The target is an AlpA family phage regulatory protein from Alteromonas sediminis, possibly a single domain of it, with the sequence: MVILMSNKAITPRWLRMKQLSDYTGFSPAYLYKLISLGKFPASKKIDPKISVWERTVVDEWMDSQVEHQEAL

The starting design is a 92-residue minibinder with the sequence: QFFQFVVRDPDDDSGLTVVPFIEIEAEDGGGGRIRSIQIVFRVVPYIDREDLIILLREEIRNLRRAIRRYPANARELRRILRMFEERLRRLQ

In silico complex, binder last:
Amino acid sequence: MVILMSNKAITPRWLRMKQLSDYTGFSPAYLYKLISLGKFPASKKIDPKISVWERTVVDEWMDSQVEHQEAL
Amino acid sequence: QFFQFVVRDPDDDSGLTVVPFIEIEAEDGGGGRIRSIQIVFRVVPYIDREDLIILLREEIRNLRRAIRRYPANARELRRILRMFEERLRRLQ
Repeated sequence: MVILMSNKAITPRWLRMKQLSDYTGFSPAYLYKLISLGKFPASKKIDPKISVWERTVVDEWMDSQVEHQEAL
Repeated sequence: QFFQFVVRDPDDDSGLTVVPFIEIEAEDGGGGRIRSIQIVFRVVPYIDREDLIILLREEIRNLRRAIRRYPANARELRRILRMFEERLRRLQ
């Protein structure tokens, strides 16, 4: 079972929707609803058929949500 | 009341896709009743075909759960479900 955990410890720099959903804890439909409302960063198309989110952009968005909810 | 899906092929790389979202407002008192069922069409930038399929499958699951939870509205919910299933079939 040496290959069992090949990529589990590494979060990729570019996230597809499935990975984005796992990373943020939000469902795909909710994420796309937020995107349509301008409340979550839009994806970048690296190919007409491939939309990705940069992990740093997602992290920055998540950090900004914490600051809005509570001053530390 | 006529529903029209205005859905463009995301493979055309228009950058904008009109995506249907199901919004259900439940009655206050409970009892398995729905106050309103709406299909809200929103413009989603840069959604790819795979993600649109993922989103439609999620909405279909939500509709199937709603049919079980709100049996009084099952006829209307099933009609909406068929529309989403047809769109999904055409994408696949």

The site spans the target's helical residues Met17, Lys18 and Pro28 to Leu37, along with nearby loops and strands bearing Arg16, Ser27 and much of the stretch from Ala42 to Trp53. The binder meets it with two strands, its loops and its first helix. All structures and binding effects described here are inferred by computation, not observed. Every mutation is in the binder, and each trial is compared with the current lead, initially the starting design.

The first trial is p.Phe21Leu + p.Glu58Asn. The binder's Phe21, in its first strand, rests against target Tyr32 and Lys33. Its Glu58, in the first helix, lies against target Ala29 and hydrogen-bonds to that residue's backbone and to Ser27. The variant is far less likely to bind, by the model, and has no reliable placement on the target. The loss of the ring, the carboxylate or both could be responsible.

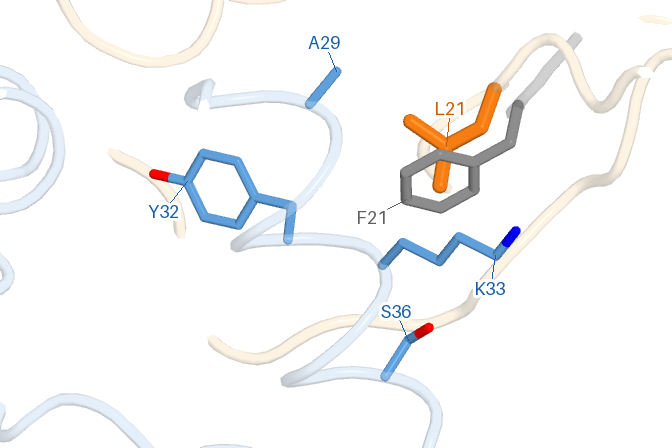
The p.Phe21Leu mutation near target Ala29, Tyr32, Lys33 and Ser36, with the old side chain gray, the new one orange and target residues blue. Only one of the repeated predictions is pictured each time, with dashes for its possible hydrogen bonds; the text follows the consensus of the predictions, so the two can differ.

In p.Val43Glu, the residue replaced is a second-strand valine that only grazes target Ser36. This design is expected to be a stronger binder and becomes the current lead. The glutamate is just as peripheral, so the contacts do not explain the gain.

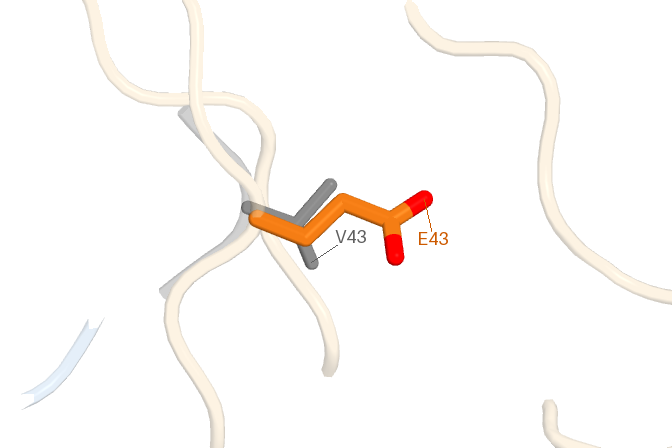
The p.Val43Glu mutation, with no target residue close enough to be drawn.

The mutation p.Glu23Tyr alters a first-strand residue that forms a salt bridge with target Lys33. A much weaker binder is expected, and no dependable pose emerges. Tyrosine is both bulkier and neutral, so either crowding or the missing charge pair might be the cause.

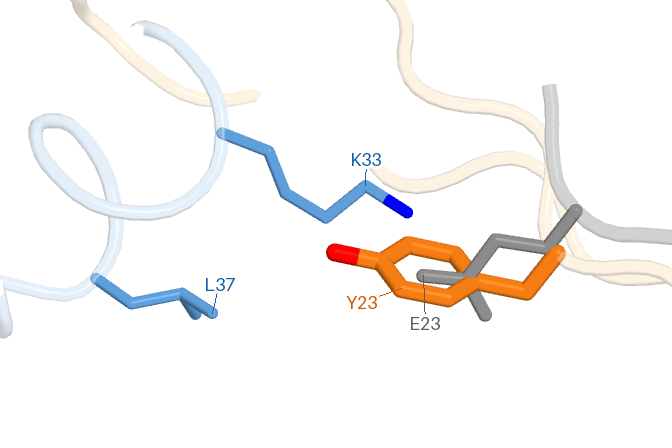
The p.Glu23Tyr mutation beside target Lys33 and Leu37.

With p.Glu23Gln, the same partner of target Lys33 becomes an amide. By the model, this variant is also far less likely to bind, and its position on the target is unresolved. Because glutamine nearly matches glutamate in size and shape, the negative charge is probably what both replacements lack.

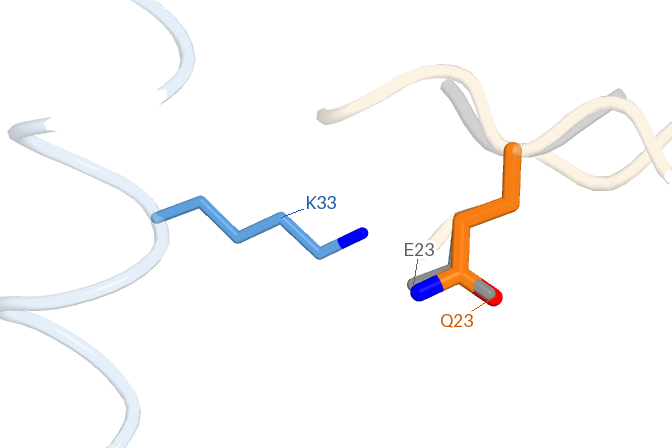
The p.Glu23Gln mutation beside target Lys33.

Next, p.Ile54Leu changes a first-helix residue that lies against target Pro28. The result is expected to be a stronger binder and takes over as the current lead. Leucine now meets target Met17. It branches farther from the backbone than isoleucine, which may help it reach that hydrophobic side chain, and it generally suits helices better.

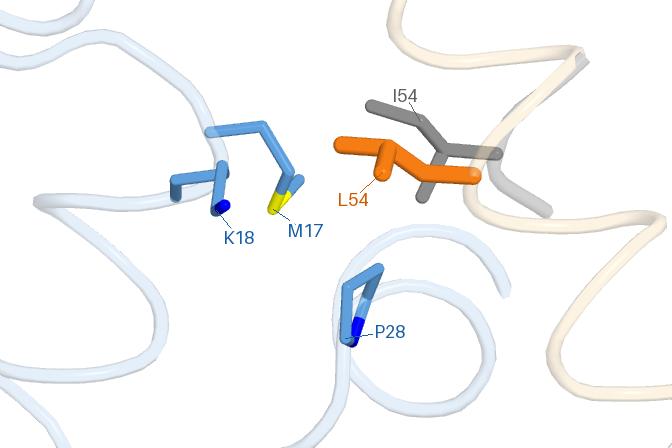
The p.Ile54Leu mutation among target Met17, Lys18 and Pro28.

The neighboring mutation p.Leu55Val shortens a side chain that touches target Ala29 and Tyr32. The model makes this design more likely to bind, and it is carried forward. Valine keeps both partners, while the binder's Phe21 gains contact with target Ala29 and its Leu54 with target Lys18. The smaller side chain may let the surfaces settle closer together.

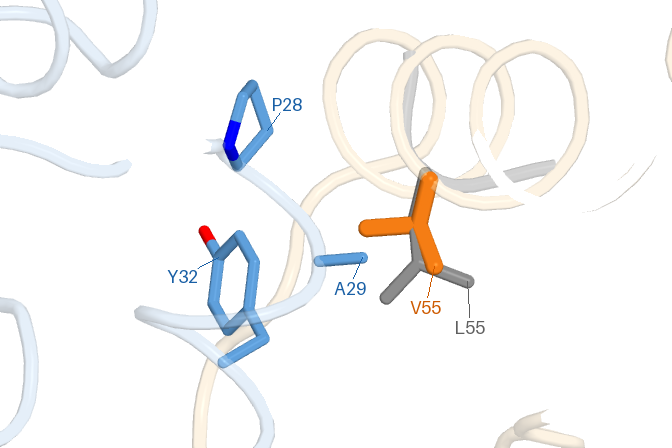
The p.Leu55Val mutation facing target Pro28, Ala29 and Tyr32.

In p.Glu58Asp, the acid that hydrogen-bonds to target Ser27 and the Ala29 backbone loses a methylene group. The variant is expected to be a weaker binder. Aspartate preserves those bonds and the packing, and the binder's Glu59 now touches target Ala29, so no lost contact accounts for the decline. Perhaps the shorter side chain makes the same bonds with poorer geometry.

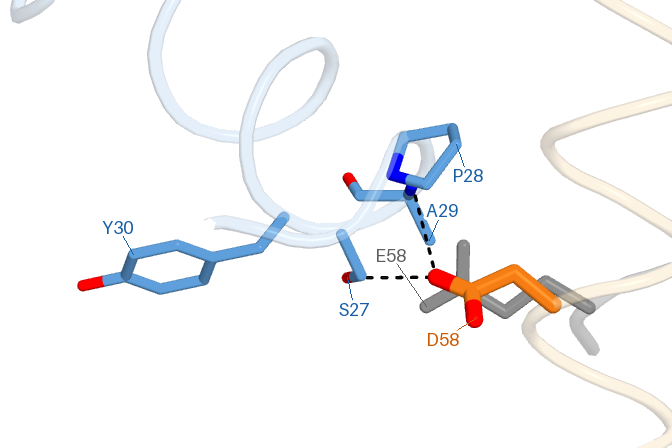
The p.Glu58Asp mutation near target Ser27, Pro28, Ala29 and Tyr30.

The mutation p.Glu58Tyr puts an aromatic ring in place of that same partner of target Ser27 and Ala29. Binding is far less likely, by the model. Tyrosine leans on Ser27 but makes neither hydrogen bond, although the binder's Glu59 again reaches Ala29. These target residues mark the start of a helix, where free backbone NH groups and a partial positive charge would plausibly favor a carboxylate.

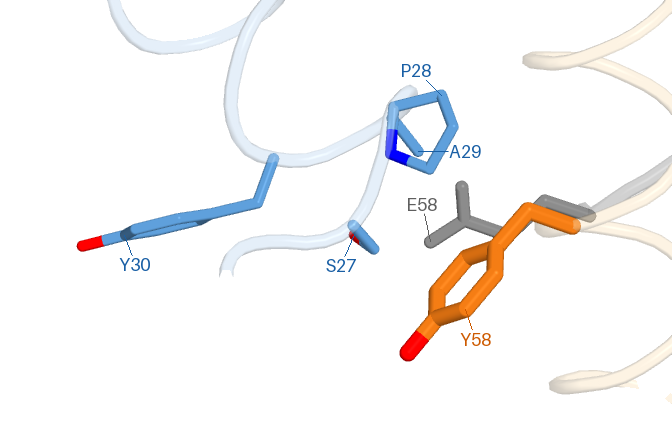
The p.Glu58Tyr mutation near target Ser27, Pro28, Ala29 and Tyr30.

In the loop before the binder's first helix, p.Ile47Asn replaces a side chain resting on target Tyr32. This is expected to be a far weaker binder, and the model cannot place it with confidence. A small polar amide is probably a poor substitute for a hydrocarbon surface against the tyrosine ring.

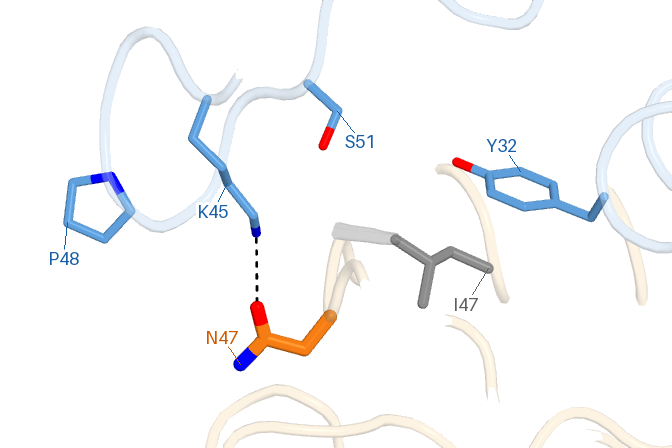
The p.Ile47Asn mutation among target Tyr32, Lys45, Pro48 and Ser51.

The mutation p.Glu43Asn revisits the strand position that just brushes target Ser36. The design is about as likely to bind as before, by the model, and the current lead is retained. Asparagine makes the same marginal contact. The earlier gain over valine therefore seems not to require a negative charge and may reflect polarity in general.

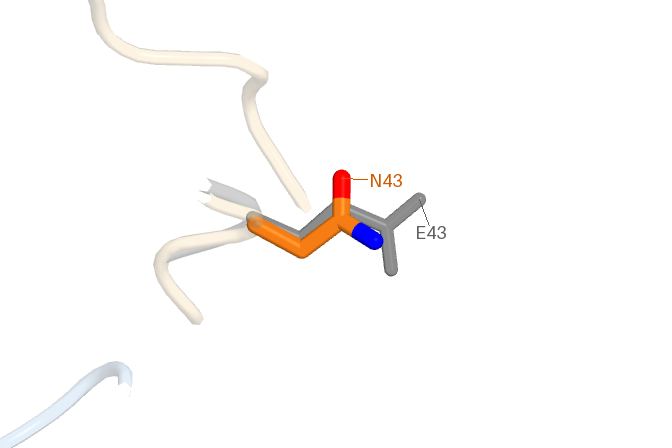
The p.Glu43Asn mutation, with no target residue near enough to appear.

The pair p.Glu23Asn + p.Glu58Lys changes both the acid paired with target Lys33 and the acid bonded to target Ser27 and Ala29. The expected result is a much weaker binder, with no trustworthy pose. Neutralizing one charge and reversing the other could each do harm, and this trial cannot separate them.

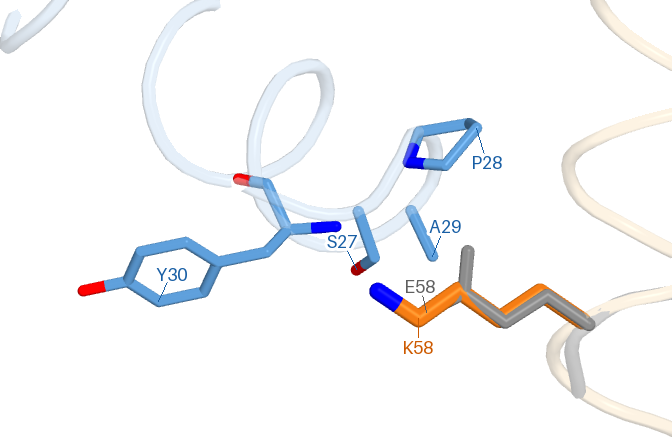
The p.Glu58Lys mutation, laid onto the earlier design's pose, near target Ser27, Pro28, Ala29 and Tyr30.

In p.Asp48Asn + p.Leu54Ile, a loop acid becomes an amide and position 54 reverts. The binder's Asp48 forms a salt bridge with target Arg16, touches Lys49 and hydrogen-bonds to the Ser51 backbone, while its Leu54 by now contacts target Met17, Lys18 and Pro28. The variant is less likely to bind, by the model. Asparagine makes only a hydrogen bond to the target's Lys49 backbone, and isoleucine touches only Pro28. The reversion alone might explain the decline, leaving the cost of the lost salt bridge uncertain.

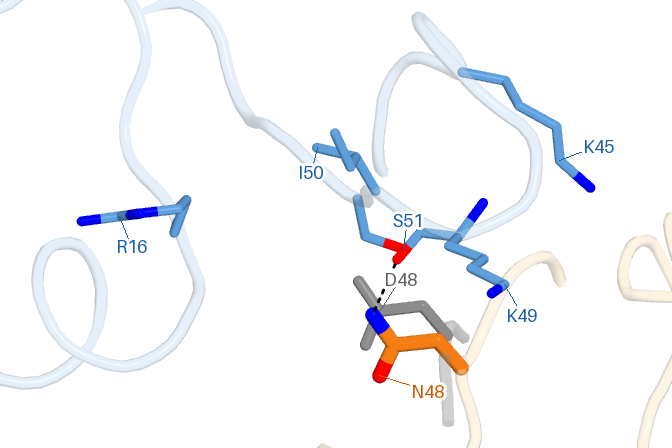
The p.Asp48Asn mutation among target Arg16, Lys45, Lys49, Ile50 and Ser51.

With p.Glu58Arg, a long basic side chain replaces the hydrogen-bond acceptor facing target Ser27 and Ala29. The design is expected to be a far weaker binder and finds no convincing pose. Arginine donates hydrogen bonds and carries a positive charge, both likely mismatches for the start of the target helix.

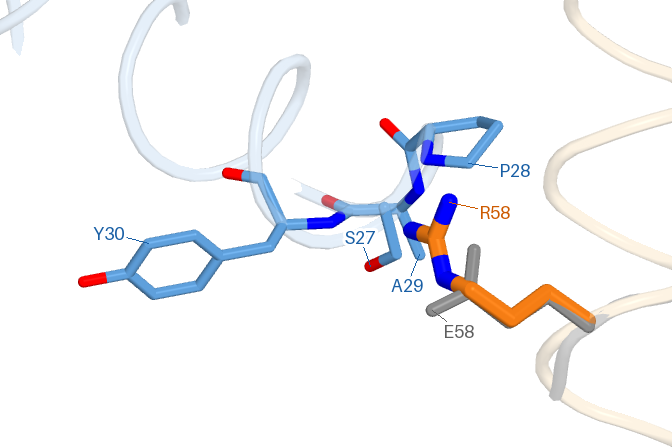
The p.Glu58Arg mutation, laid onto the earlier design's pose, near target Ser27, Pro28, Ala29 and Tyr30.

The combination p.Phe21His + p.Glu58Lys alters the ring lying on target Ala29, Tyr32 and Lys33, together with the acid bonded to target Ser27 and Ala29. The model finds binding far less likely and offers no reliable complex. Given the arginine result, lysine could be sufficient cause, so little can be concluded about the smaller, more polar histidine ring.

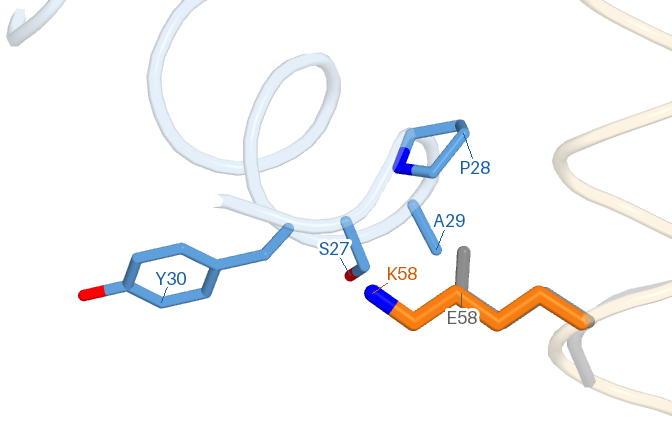
The p.Glu58Lys mutation on the earlier design's pose, with target Ser27, Pro28, Ala29 and Tyr30.

In p.Asp48Trp + p.Glu50Met, hydrophobic residues replace the loop acid and the first-helix acid that both form salt bridges with target Arg16. A far weaker binder is expected, and the docking is uncertain. Neither new residue can balance the arginine's charge, and tryptophan may also be too large for the space beside target Lys49 and Ser51.

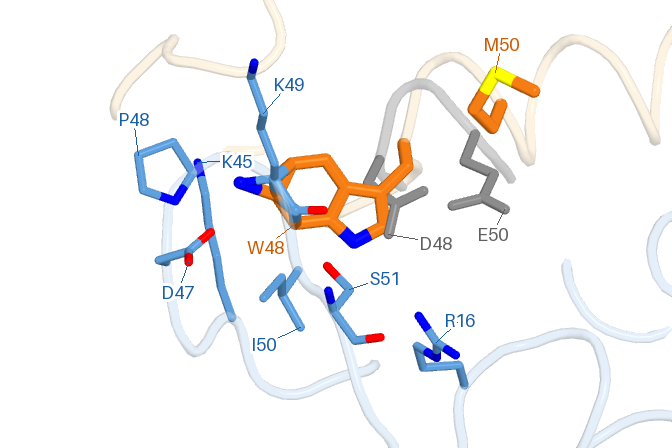
The p.Asp48Trp + p.Glu50Met mutations near target Arg16, Lys45 and Asp47 to Ser51.

The mutation p.Glu58Gln keeps the length of the side chain that reaches target Ser27 and Ala29 but removes its charge. By the model, the variant is much less likely to bind, with no well-defined pose. Glutamine can still accept hydrogen bonds, yet the shorter aspartate fared less badly, suggesting that charge matters more here than length.

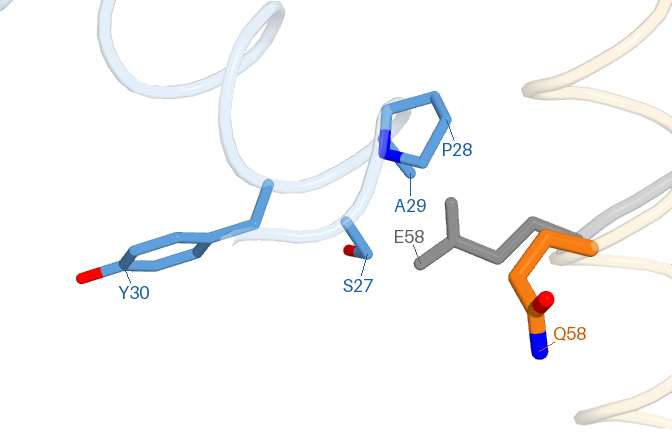
The p.Glu58Gln mutation, laid onto the earlier design's pose, near target Ser27, Pro28, Ala29 and Tyr30.

The trial of p.Phe21Trp + p.Glu23Ala enlarges the ring on target Ala29, Tyr32 and Lys33 and truncates the salt-bridge partner of that lysine. This design is expected to be a much weaker binder. Tryptophan still lies against Tyr32 and Lys33 and hydrogen-bonds to the Ala29 backbone, but the new alanine makes no lasting contact, and the binder's Pro45 loses target Ile35. The missing salt bridge is a likely contributor, although the larger ring may also shift the strands.

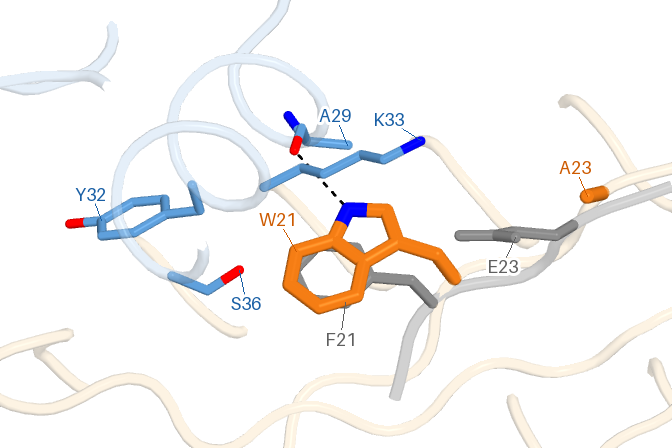
The p.Phe21Trp + p.Glu23Ala mutations near target Ala29, Tyr32, Lys33 and Ser36.

In p.Val55Ile, the side chain touching target Ala29 and Tyr32 gains a carbon. The variant is less likely to bind, by the model. Its partners are unchanged, so the contacts give no direct explanation. Since valine outperforms both leucine and isoleucine, space here is probably limited.

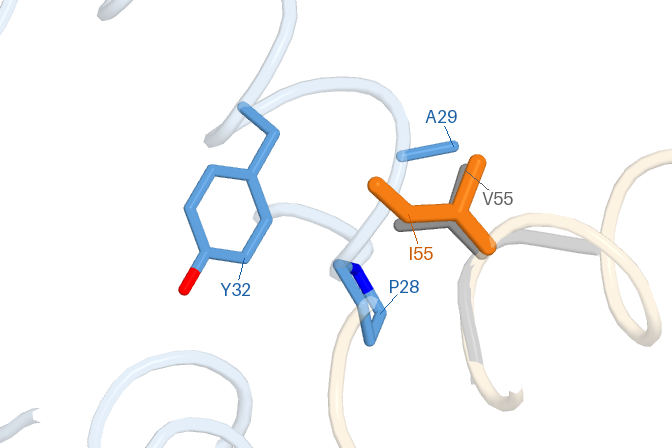
The p.Val55Ile mutation facing target Pro28, Ala29 and Tyr32.

The pair p.Tyr46Thr + p.Arg87Gln involves distant parts of the binder. Its loop residue Tyr46 touches target Lys45 and hydrogen-bonds through its own backbone to target Ser43 and Ser51, whereas its Arg87, in the second helix, has no persistent target contact. The design is expected to be a stronger binder and becomes the current lead. Threonine keeps the tyrosine's interactions and adds hydrogen bonds to the side chain and backbone of Ser43. Its short hydroxyl-bearing side chain plausibly suits this polar spot, but neither mutation is tested alone, so the gain belongs to the pair.

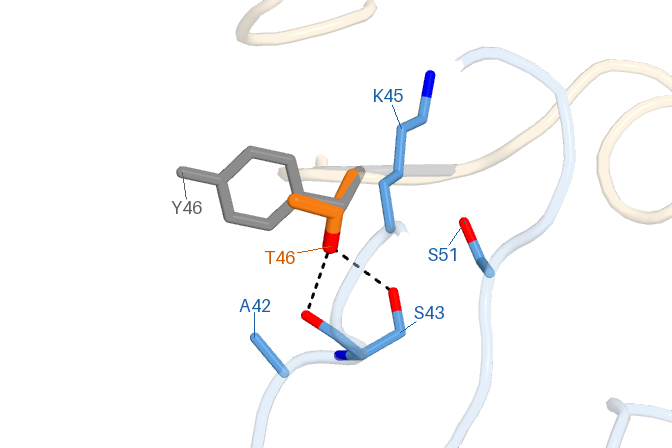
The p.Tyr46Thr mutation among target Ala42, Ser43, Lys45 and Ser51.

The best design overall carries p.Val43Glu + p.Tyr46Thr + p.Ile54Leu + p.Leu55Val + p.Arg87Gln. It has a confidently modelled interface and is expected to be a far stronger binder than the starting design. Its sequence is: QFFQFVVRDPDDDSGLTVVPFIEIEAEDGGGGRIRSIQIVFREVPTIDREDLILVLREEIRNLRRAIRRYPANARELRRILRMFEEQLRRLQ

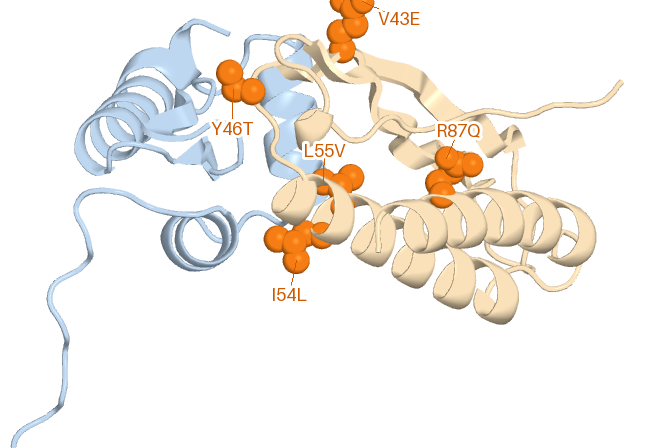
The whole final complex, with the target pale blue, the binder pale orange and side chains that differ from the start as orange spheres.

The predictions favor a binder that surrounds a compact hydrophobic patch with well-placed acids. Binder position 23 needs a negative charge opposite target Lys33, and position 58 needs one, preferably glutamate, at target Ser27 and Ala29. Even glutamine serves poorly at either. The binder's Asp48 and Glu50, facing target Arg16, also appear worth keeping, although they are only changed alongside other residues.

Around target Tyr32, the model favors a hydrophobic isoleucine at binder position 47 and a small valine at 55. The binder's Phe21 packs here too, though its contribution is never isolated. Leucine is preferred at binder position 54, where it spans target Met17, Lys18 and Pro28. Threonine at 46 offers extra hydrogen bonds to target Ser43, with support only from a paired mutation, and the peripheral position 43 accepts either polar residue tried. The changes to avoid, on these predictions, are neutralizing or reversing the interface acids, placing a polar residue at 47 and adding bulk at 55.